Biochemist: Which surface does the antibody cover on this DUF3168 domain-containing protein from Psychrobacter?

Structural biologist: VL lies along the N-terminal helix and the loop after it, while VH covers the end of a later helix and its adjoining loop. Every effect comes from comparing modelled interfaces, so structures and outcomes alike are computed, not measured.

Biochemist: The target sequence is MDASKLIKSVLDPIVAGRVYPLKVPETAAAIVKGKPYIVYTPITSIDITTDDGHTGHERVPIQIDVYATTYGEANDTMKLALKQISNNIEGAAFDGRSPFPDPDLYRQTADIRIWGTIF

The starting antibody is VH: EVKLLESGPGLVAPSESLSITCTISGFARIVKKVSWIRQPPGKGLEWLGVIDKDDDTDFNSLFKSRLSITRDNSKSQVFLEMDSLQTDDTAMYYCAKFGLQEDSDYWGQGTSVTVSS VL: EIVMTQSPKFMSTSIGDRVNITCKATQNIKENLTWYQQKPGQSPQALIFLASERFTGVPARFTGSGSGTDFTLTINNVKSEDLADYFCLQTFQTPYTFGSGTKLEIK

A model of the two together, with the target as the first chain:
Amino acid sequence: MDASKLIKSVLDPIVAGRVYPLKVPETAAAIVKGKPYIVYTPITSIDITTDDGHTGHERVPIQIDVYATTYGEANDTMKLALKQISNNIEGAAFDGRSPFPDPDLYRQTADIRIWGTIF
Amino acid sequence: EVKLLESGPGLVAPSESLSITCTISGFARIVKKVSWIRQPPGKGLEWLGVIDKDDDTDFNSLFKSRLSITRDNSKSQVFLEMDSLQTDDTAMYYCAKFGLQEDSDYWGQGTSVTVSS
Amino acid sequence: EIVMTQSPKFMSTSIGDRVNITCKATQNIKENLTWYQQKPGQSPQALIFLASERFTGVPARFTGSGSGTDFTLTINNVKSEDLADYFCLQTFQTPYTFGSGTKLEIK
């Protein structure tokens, strides 16, 4: 299962599809202006030992970033994002979240791990 | 394996209320999101609403004023209540968990509800 | 709400044929589409999730394609057990909505 496709599908509903890998592309700049949006960053596989795979799957680390024009909106959107992941992705693990500085917007970041593959 | 099973009254008089129970069995884990769907005879599927693991609900606006969805995790049960039934509420009623991962989509077998005098 | 328009409404085909069933959404739903099969007297069973991913145990002759607003379920090498109704479901936003369905009959 493609972890990027799963996380994007799960988060699409809370921000009307404003969910992007790595960064917002130029073609979406007008779409996200003034609205909360989500960027996710899958960590490309380190050489994961595939020895004992009897439980089957590797967890993919993914950084989730929420951007919004107010602190409260960024915080509330991140709460909804984590709730969506918890409700819809079996076996998801949550490593933490915090606000993070951004020059123009309010940003919340969270680290999760979900079962799946990158590529 | 997760199994869902609906239990309902079968026959309901017009203007009365409907109560259906979805019983979840199989894995020790709770099914996080449970949706209710109905299918009138010979017709398509209509999504009625959903309850999540935190008891937050969302409803189809066409039915929202008449619906209530609740759950009791200690009994592994989810409940659908629908008020003011009419004959066009006659349908097969399902509980389901929609899947976004390879083996995570589950439907009950359905329970038939007929609204008739 | 997002309306899912499904075509054809019914189709009669022969064993071994290739069948295409389409769903069209009234707005961009990205890949948030699930295909279901409902055999007579049974509840729906999922075939495809996220527009193109097969659920475990679904035969490879079932394939899903599309993104955005236009989606296709393809059944290659139709078999007698494929006699069923087929539905799409969008899960991009609530209310979740099903396509109107396609009845597949085998000659």

Numbering is sequential along each chain, and residues without a VH or VL label are the target's. What comes of VH Lys33→Arg, Asp56→Glu and Gln101→Leu?

Structural biologist: VH Lys33 rests against Asn87, and VH Asp56 forms a salt bridge with Lys83. VH Gln101 touches Leu6 and Ile89 and hydrogen-bonds to the Glu90 backbone. The variant is predicted to be very harmful. It has no reliable placement on the target, so its contacts cannot be read.

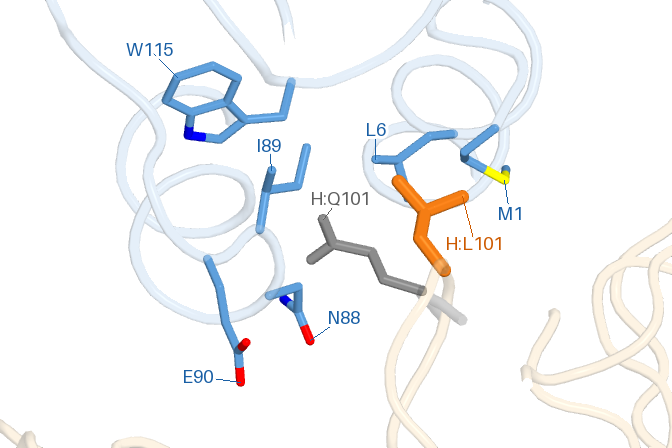
VH Gln101→Leu overlaid on the earlier pose near Leu6, Ile89 and Glu90, with the old side chain gray, the new orange and the target blue. In every panel, a dashed line is a polar contact in that particular model; the discussion ignores those that don't recur across predictions.

Biochemist: And VH Gln101→His and Glu102→Tyr with VL Thr91→Phe?

Structural biologist: Alongside the contacts of VH Gln101, VH Glu102 hydrogen-bonds to the Met1 backbone, and VL Thr91 grazes Pro13. Severe harm is predicted, and the docking becomes uncertain. Three new rings may crowd the interface, but none can be singled out.

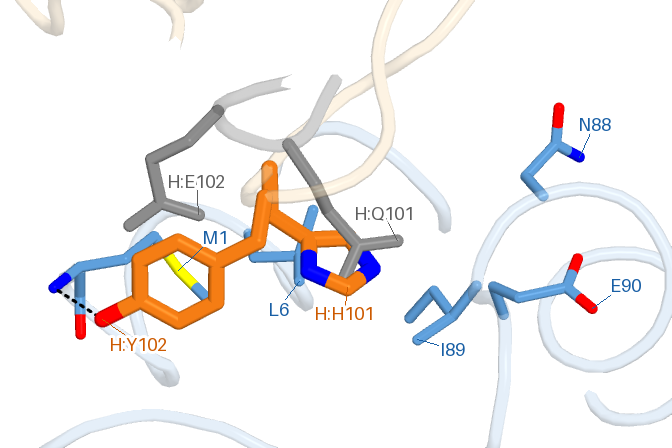
VH Gln101→His and Glu102→Tyr near Met1, Leu6 and Glu90.

Biochemist: What about VL Leu50→Met alone?

Structural biologist: This CDR-L2 leucine lies against Lys5 and hydrogen-bonds to it through its own backbone. The replacement is predicted to be very harmful, leaving no dependable pose. Methionine keeps the backbone and the hydrophobicity, so leucine's branched shape may be what suits the helix.

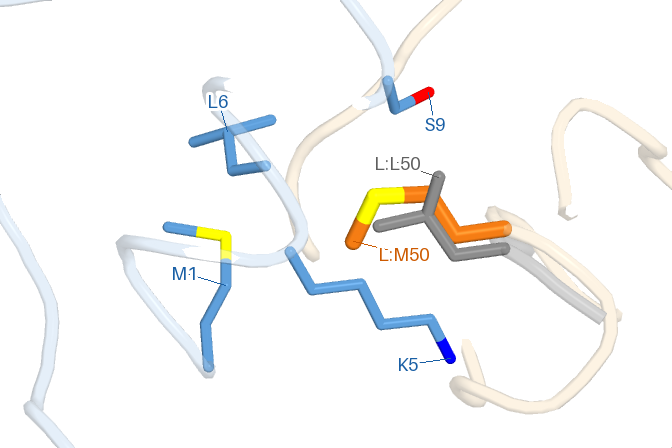
VL Leu50→Met beside Lys5, Leu6 and Ser9.

Biochemist: And VL Phe92→Ile?

Structural biologist: The CDR-L3 ring covers Asp12, Ala16 and Gly17, where the first helix runs into a loop. Isoleucine is predicted to do great harm, and the model cannot settle the complex. A smaller, branched side chain probably cannot replace that broad, flat surface.

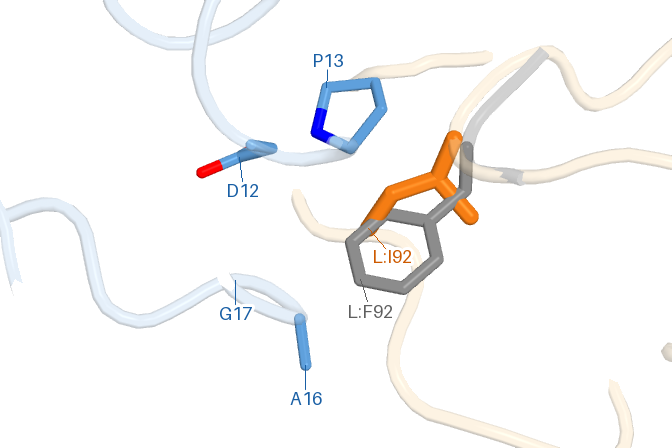
VL Phe92→Ile near Asp12, Pro13, Ala16 and Gly17.

Biochemist: How does VH Gln101→Leu fare with VL Asn32→Leu and Phe92→Tyr?

Structural biologist: VL Asn32 hydrogen-bonds to Ser9 and Asp12, and the other two make the contacts already described. The combination is predicted to be very harmful, with no trustworthy arrangement. Both leucines give up side-chain hydrogen bonding, which may contribute.

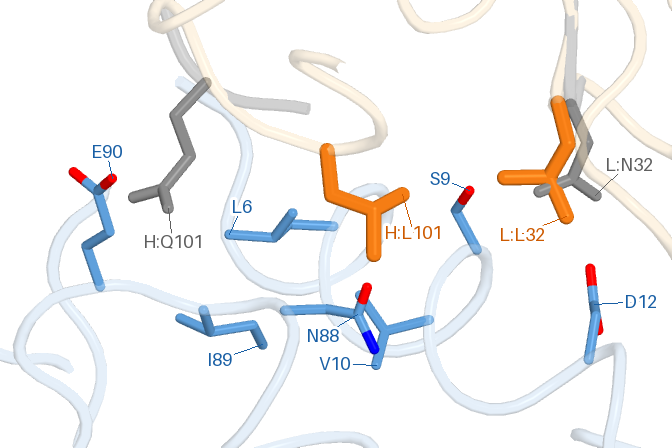
VH Gln101→Leu and VL Asn32→Leu overlaid on the earlier pose near Ser9, Asp12 and Glu90.

Biochemist: What about VH Lys53→Phe and Glu102→Phe with VL Phe49→Met?

Structural biologist: VH Lys53 leans on Ser86, and its backbone hydrogen-bonds to Asn87. VH Glu102 and the framework residue VL Phe49 both meet Met1. This set is predicted to be harmful. Its placement is too uncertain for contacts to explain why.

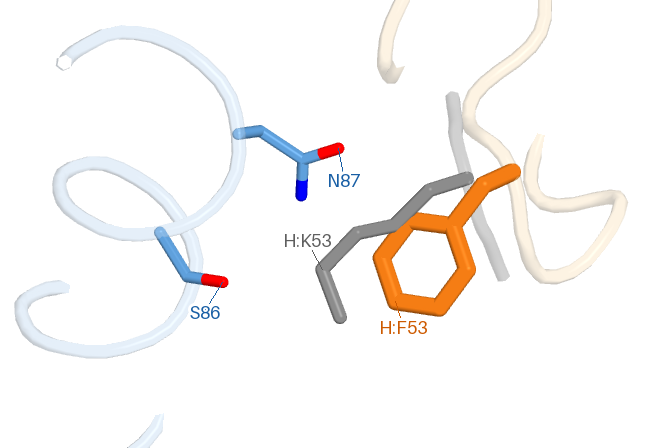
VH Lys53→Phe overlaid on the earlier pose beside Ser86 and Asn87.

Biochemist: And VH Lys32→Arg, Asp56→Phe and Ser104→Asp?

Structural biologist: VH Lys32 touches Ser86 and Asn87 and hydrogen-bonds to the Ser86 backbone. VH Asp56 pairs with Lys83, and VH Ser104 skims Glu90. The prediction is very harmful, without a clear pose. Removing a partner for Lys83 and adding an acid near Glu90 could both cost something.

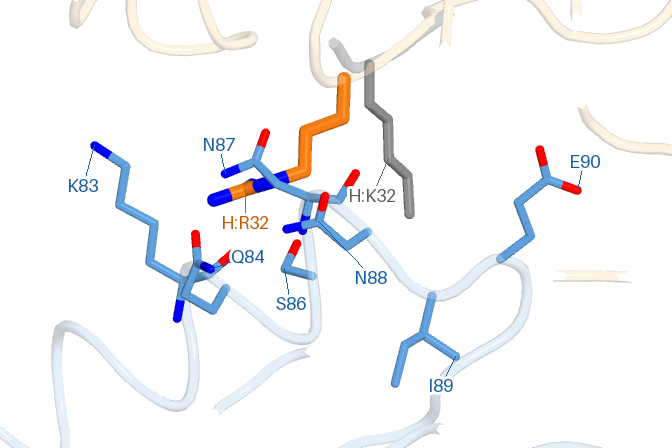
VH Lys32→Arg overlaid on the earlier pose near Ser86 and Asn87.

Biochemist: What follows from VH Lys32→His, Asp52→His and Gln101→His?

Structural biologist: VH Asp52 forms a salt bridge with Lys83 and touches Asn87, while the other two hold the Ser86 and Glu90 backbones. Together they are predicted to be very harmful, and no convincing complex emerges. Mostly neutral histidine is probably a poor substitute for the two charges.

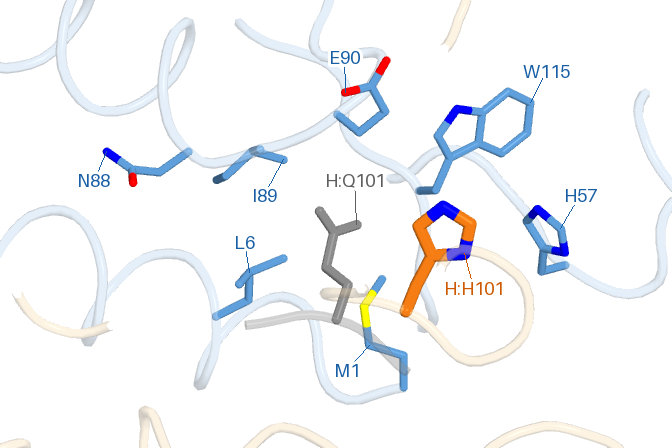
VH Gln101→His near Leu6, Ile89 and Glu90.

Biochemist: And VL Lys30→Arg alone?

Structural biologist: This CDR-L1 lysine forms a salt bridge with Asp12, touches Gly17 and hydrogen-bonds to its backbone, but sits near the like-charged Lys8. Arginine is predicted to be helpful, and this variant becomes the incumbent. It lies against Asp12 without the lysine's other interactions, and VL Phe92 gains Pro13. VL Glu31 loses Lys5 and Lys8, and VH Asp56 keeps only its salt bridge. Easing repulsion from Lys8 may help, though the contacts do not fully explain the gain.

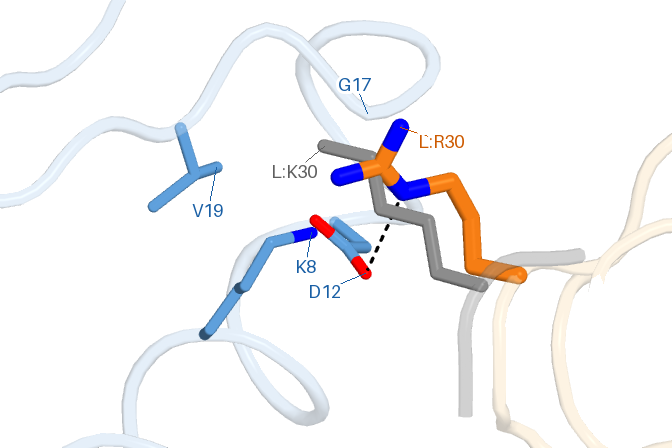
VL Lys30→Arg near Lys8, Asp12 and Gly17.

Biochemist: On that incumbent, what does VH Gln101→Leu do by itself?

Structural biologist: The CDR-H3 glutamine still spans Leu6, Ile89 and the Glu90 backbone. Leucine is predicted to be very harmful, and the pose becomes unreliable. It could suit the two hydrophobic neighbours but cannot make the hydrogen bond, so the amide probably matters.

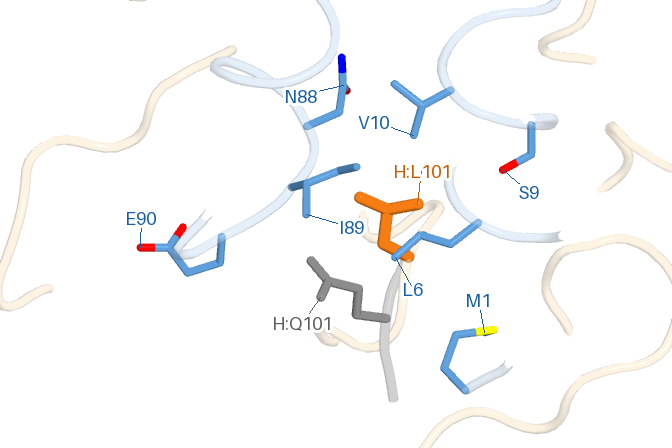
VH Gln101→Leu near Leu6, Ile89 and Glu90.

Biochemist: What about VH Asp52→Thr with VL Leu50→Asp and Glu53→Tyr?

Structural biologist: VH Asp52 pairs with Lys83 and VL Glu53 with Lys5, while VL Leu50 now covers Lys5, Leu6 and Ser9. Heavy harm is predicted, with the docking unresolved. Removing two salt bridges and putting a charge against Leu6 are plausible causes.

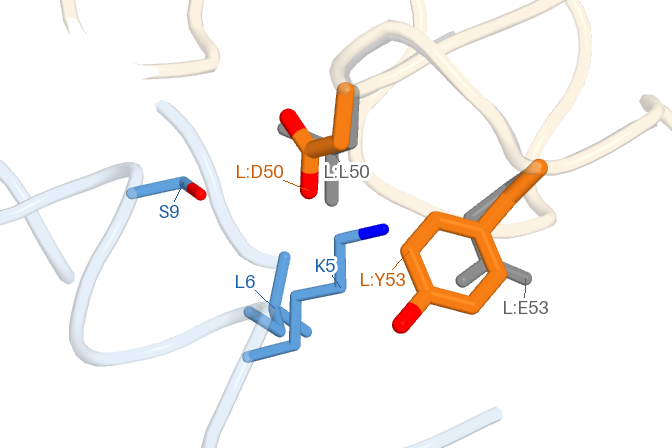
VL Leu50→Asp and Glu53→Tyr overlaid on the earlier pose near Lys5, Leu6 and Ser9.

Biochemist: And VL Arg30→Asn, Leu50→Tyr and Thr91→Ser?

Structural biologist: VL Arg30 meets Asp12, VL Leu50 sits on the first helix, and VL Thr91 has no consistent contact. This variant is predicted to be harmful. The asparagine hydrogen-bonds to Asp12, the serine brushes Pro13, and the tyrosine touches Lys5 and Ser9 but not Leu6. Despite some gains, including VH Leu100 against Val10, VH Lys97 and Gln101 both lose their bonds to Glu90, which may explain the decline.

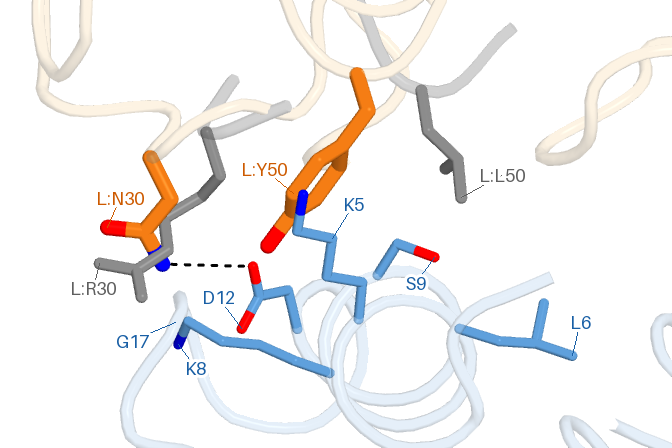
VL Leu50→Tyr and Arg30→Asn near Lys5, Ser9 and Asp12.

Biochemist: How about VH Glu102→Lys with VL Glu31→Leu and Ser52→Asn?

Structural biologist: VH Glu102 touches Met1 and bonds to its backbone, VL Glu31 only grazes Ser9, and VL Ser52 hydrogen-bonds to Lys5. The trio is predicted to be helpful and joins VL Arg30 in the new incumbent. The lysine makes no lasting contact, the leucine rests against Lys5, and the asparagine keeps the hydrogen bond. VL Asn32 gains packing against Ser9, while VL Glu53 keeps only its salt bridge. Leucine may suit the hydrocarbon stem of Lys5, but the credit cannot be divided.

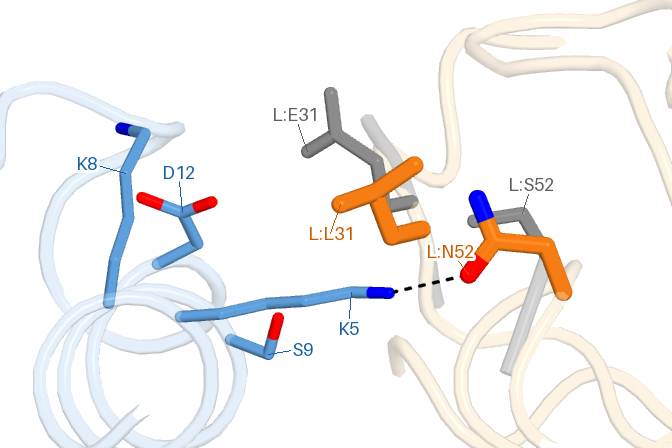
VL Glu31→Leu and Ser52→Asn near Lys5 and Ser9.

Biochemist: And VH Asp56→Ala with VL Arg30→His and Leu50→Phe?

Structural biologist: VH Asp56 pairs with Lys83, VL Arg30 touches Asp12 and now bonds to the Ala16 backbone, and VL Leu50 covers Lys5 and Leu6. These replacements are predicted to be very harmful, leaving the placement in doubt. The lost salt bridge or either new ring could be responsible.

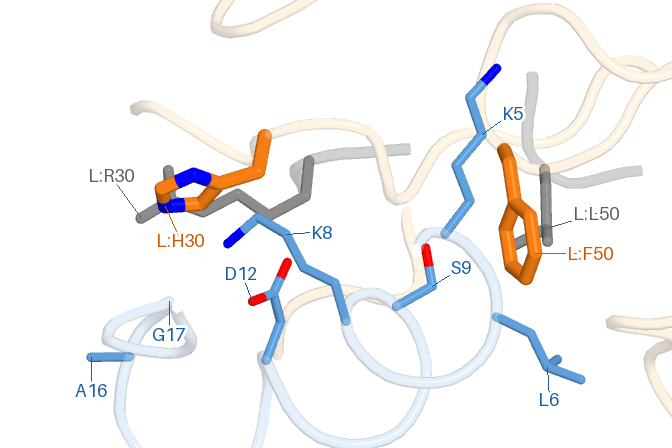
VL Leu50→Phe and Arg30→His near Lys5, Leu6, Asp12 and Ala16.

Biochemist: What about VH Asp52→Met, Asp54→Gln and Lys97→Tyr?

Structural biologist: Both aspartates form salt bridges with Lys83, and VH Lys97 forms one with Glu90. Harm is predicted. The methionine keeps the aspartate's contact with Asn87, the glutamine has no stable partner, and the tyrosine just reaches Asn88 and Glu90. VH Lys32 loses its bond to Ser86, although VH Lys53 gains one. Losing three salt bridges is the likely cause.

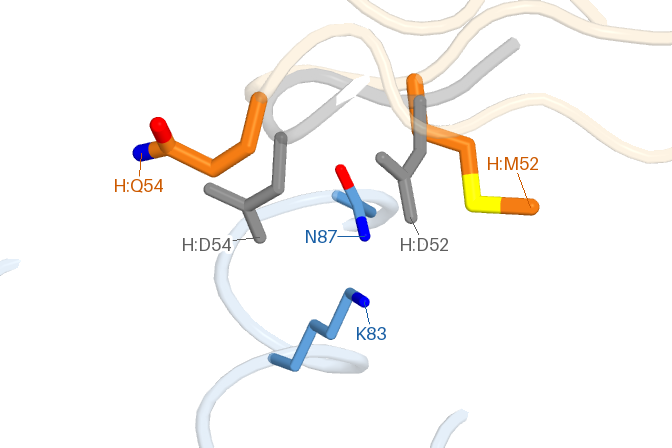
VH Asp52→Met and Asp54→Gln near Lys83 and Asn87.

Biochemist: And VH Asp56→Tyr and Leu100→Ser with VL Phe92→Met?

Structural biologist: VH Asp56 pairs with Lys83, VH Leu100 lightly touches Met1, Leu6, Val10 and Asn88, and VL Phe92 covers Asp12 and Pro13. The variant is predicted to be very harmful and has no credible pose. Losing the VL ring fits the isoleucine result, though the other replacements may contribute.

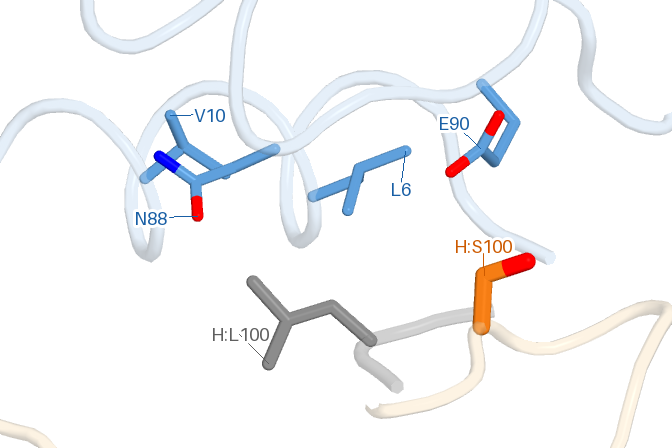
VH Leu100→Ser overlaid on the earlier pose near Leu6, Val10 and Asn88.

Biochemist: Which design is best overall?

Structural biologist: The incumbent carrying VH Glu102→Lys and VL Lys30→Arg, Glu31→Leu and Ser52→Asn. It is predicted to be far better than the start, with moderate confidence in its interface.

Its sequence is VH: EVKLLESGPGLVAPSESLSITCTISGFARIVKKVSWIRQPPGKGLEWLGVIDKDDDTDFNSLFKSRLSITRDNSKSQVFLEMDSLQTDDTAMYYCAKFGLQKDSDYWGQGTSVTVSS VL: EIVMTQSPKFMSTSIGDRVNITCKATQNIRLNLTWYQQKPGQSPQALIFLANERFTGVPARFTGSGSGTDFTLTINNVKSEDLADYFCLQTFQTPYTFGSGTKLEIK

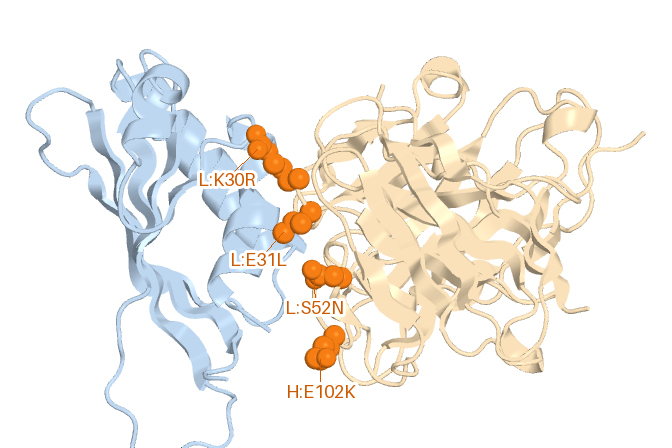
The final complex, with the target pale blue, the antibody pale orange and the changed side chains as orange spheres.

Biochemist: So what does this target want?

Structural biologist: Along the first helix, the predictions favor branched leucine at VL 50, an aromatic ring at VL 92 and arginine over lysine at VL 30. Lys5 is also met by VL Leu31, Asn52 and Glu53, and Ser9 by VL Asn32. At the later helix, they favor acids at VH 52, 54 and 56 around Lys83, lysines at VH 32, 33 and 53 around Ser86 and Asn87, and VH Lys97 opposite Glu90, although these were only changed in groups. VH Gln101 links the two patches. The predictions argue against stripping the salt bridges and, most directly, against methionine at VL 50, isoleucine at VL 92 and leucine at VH 101.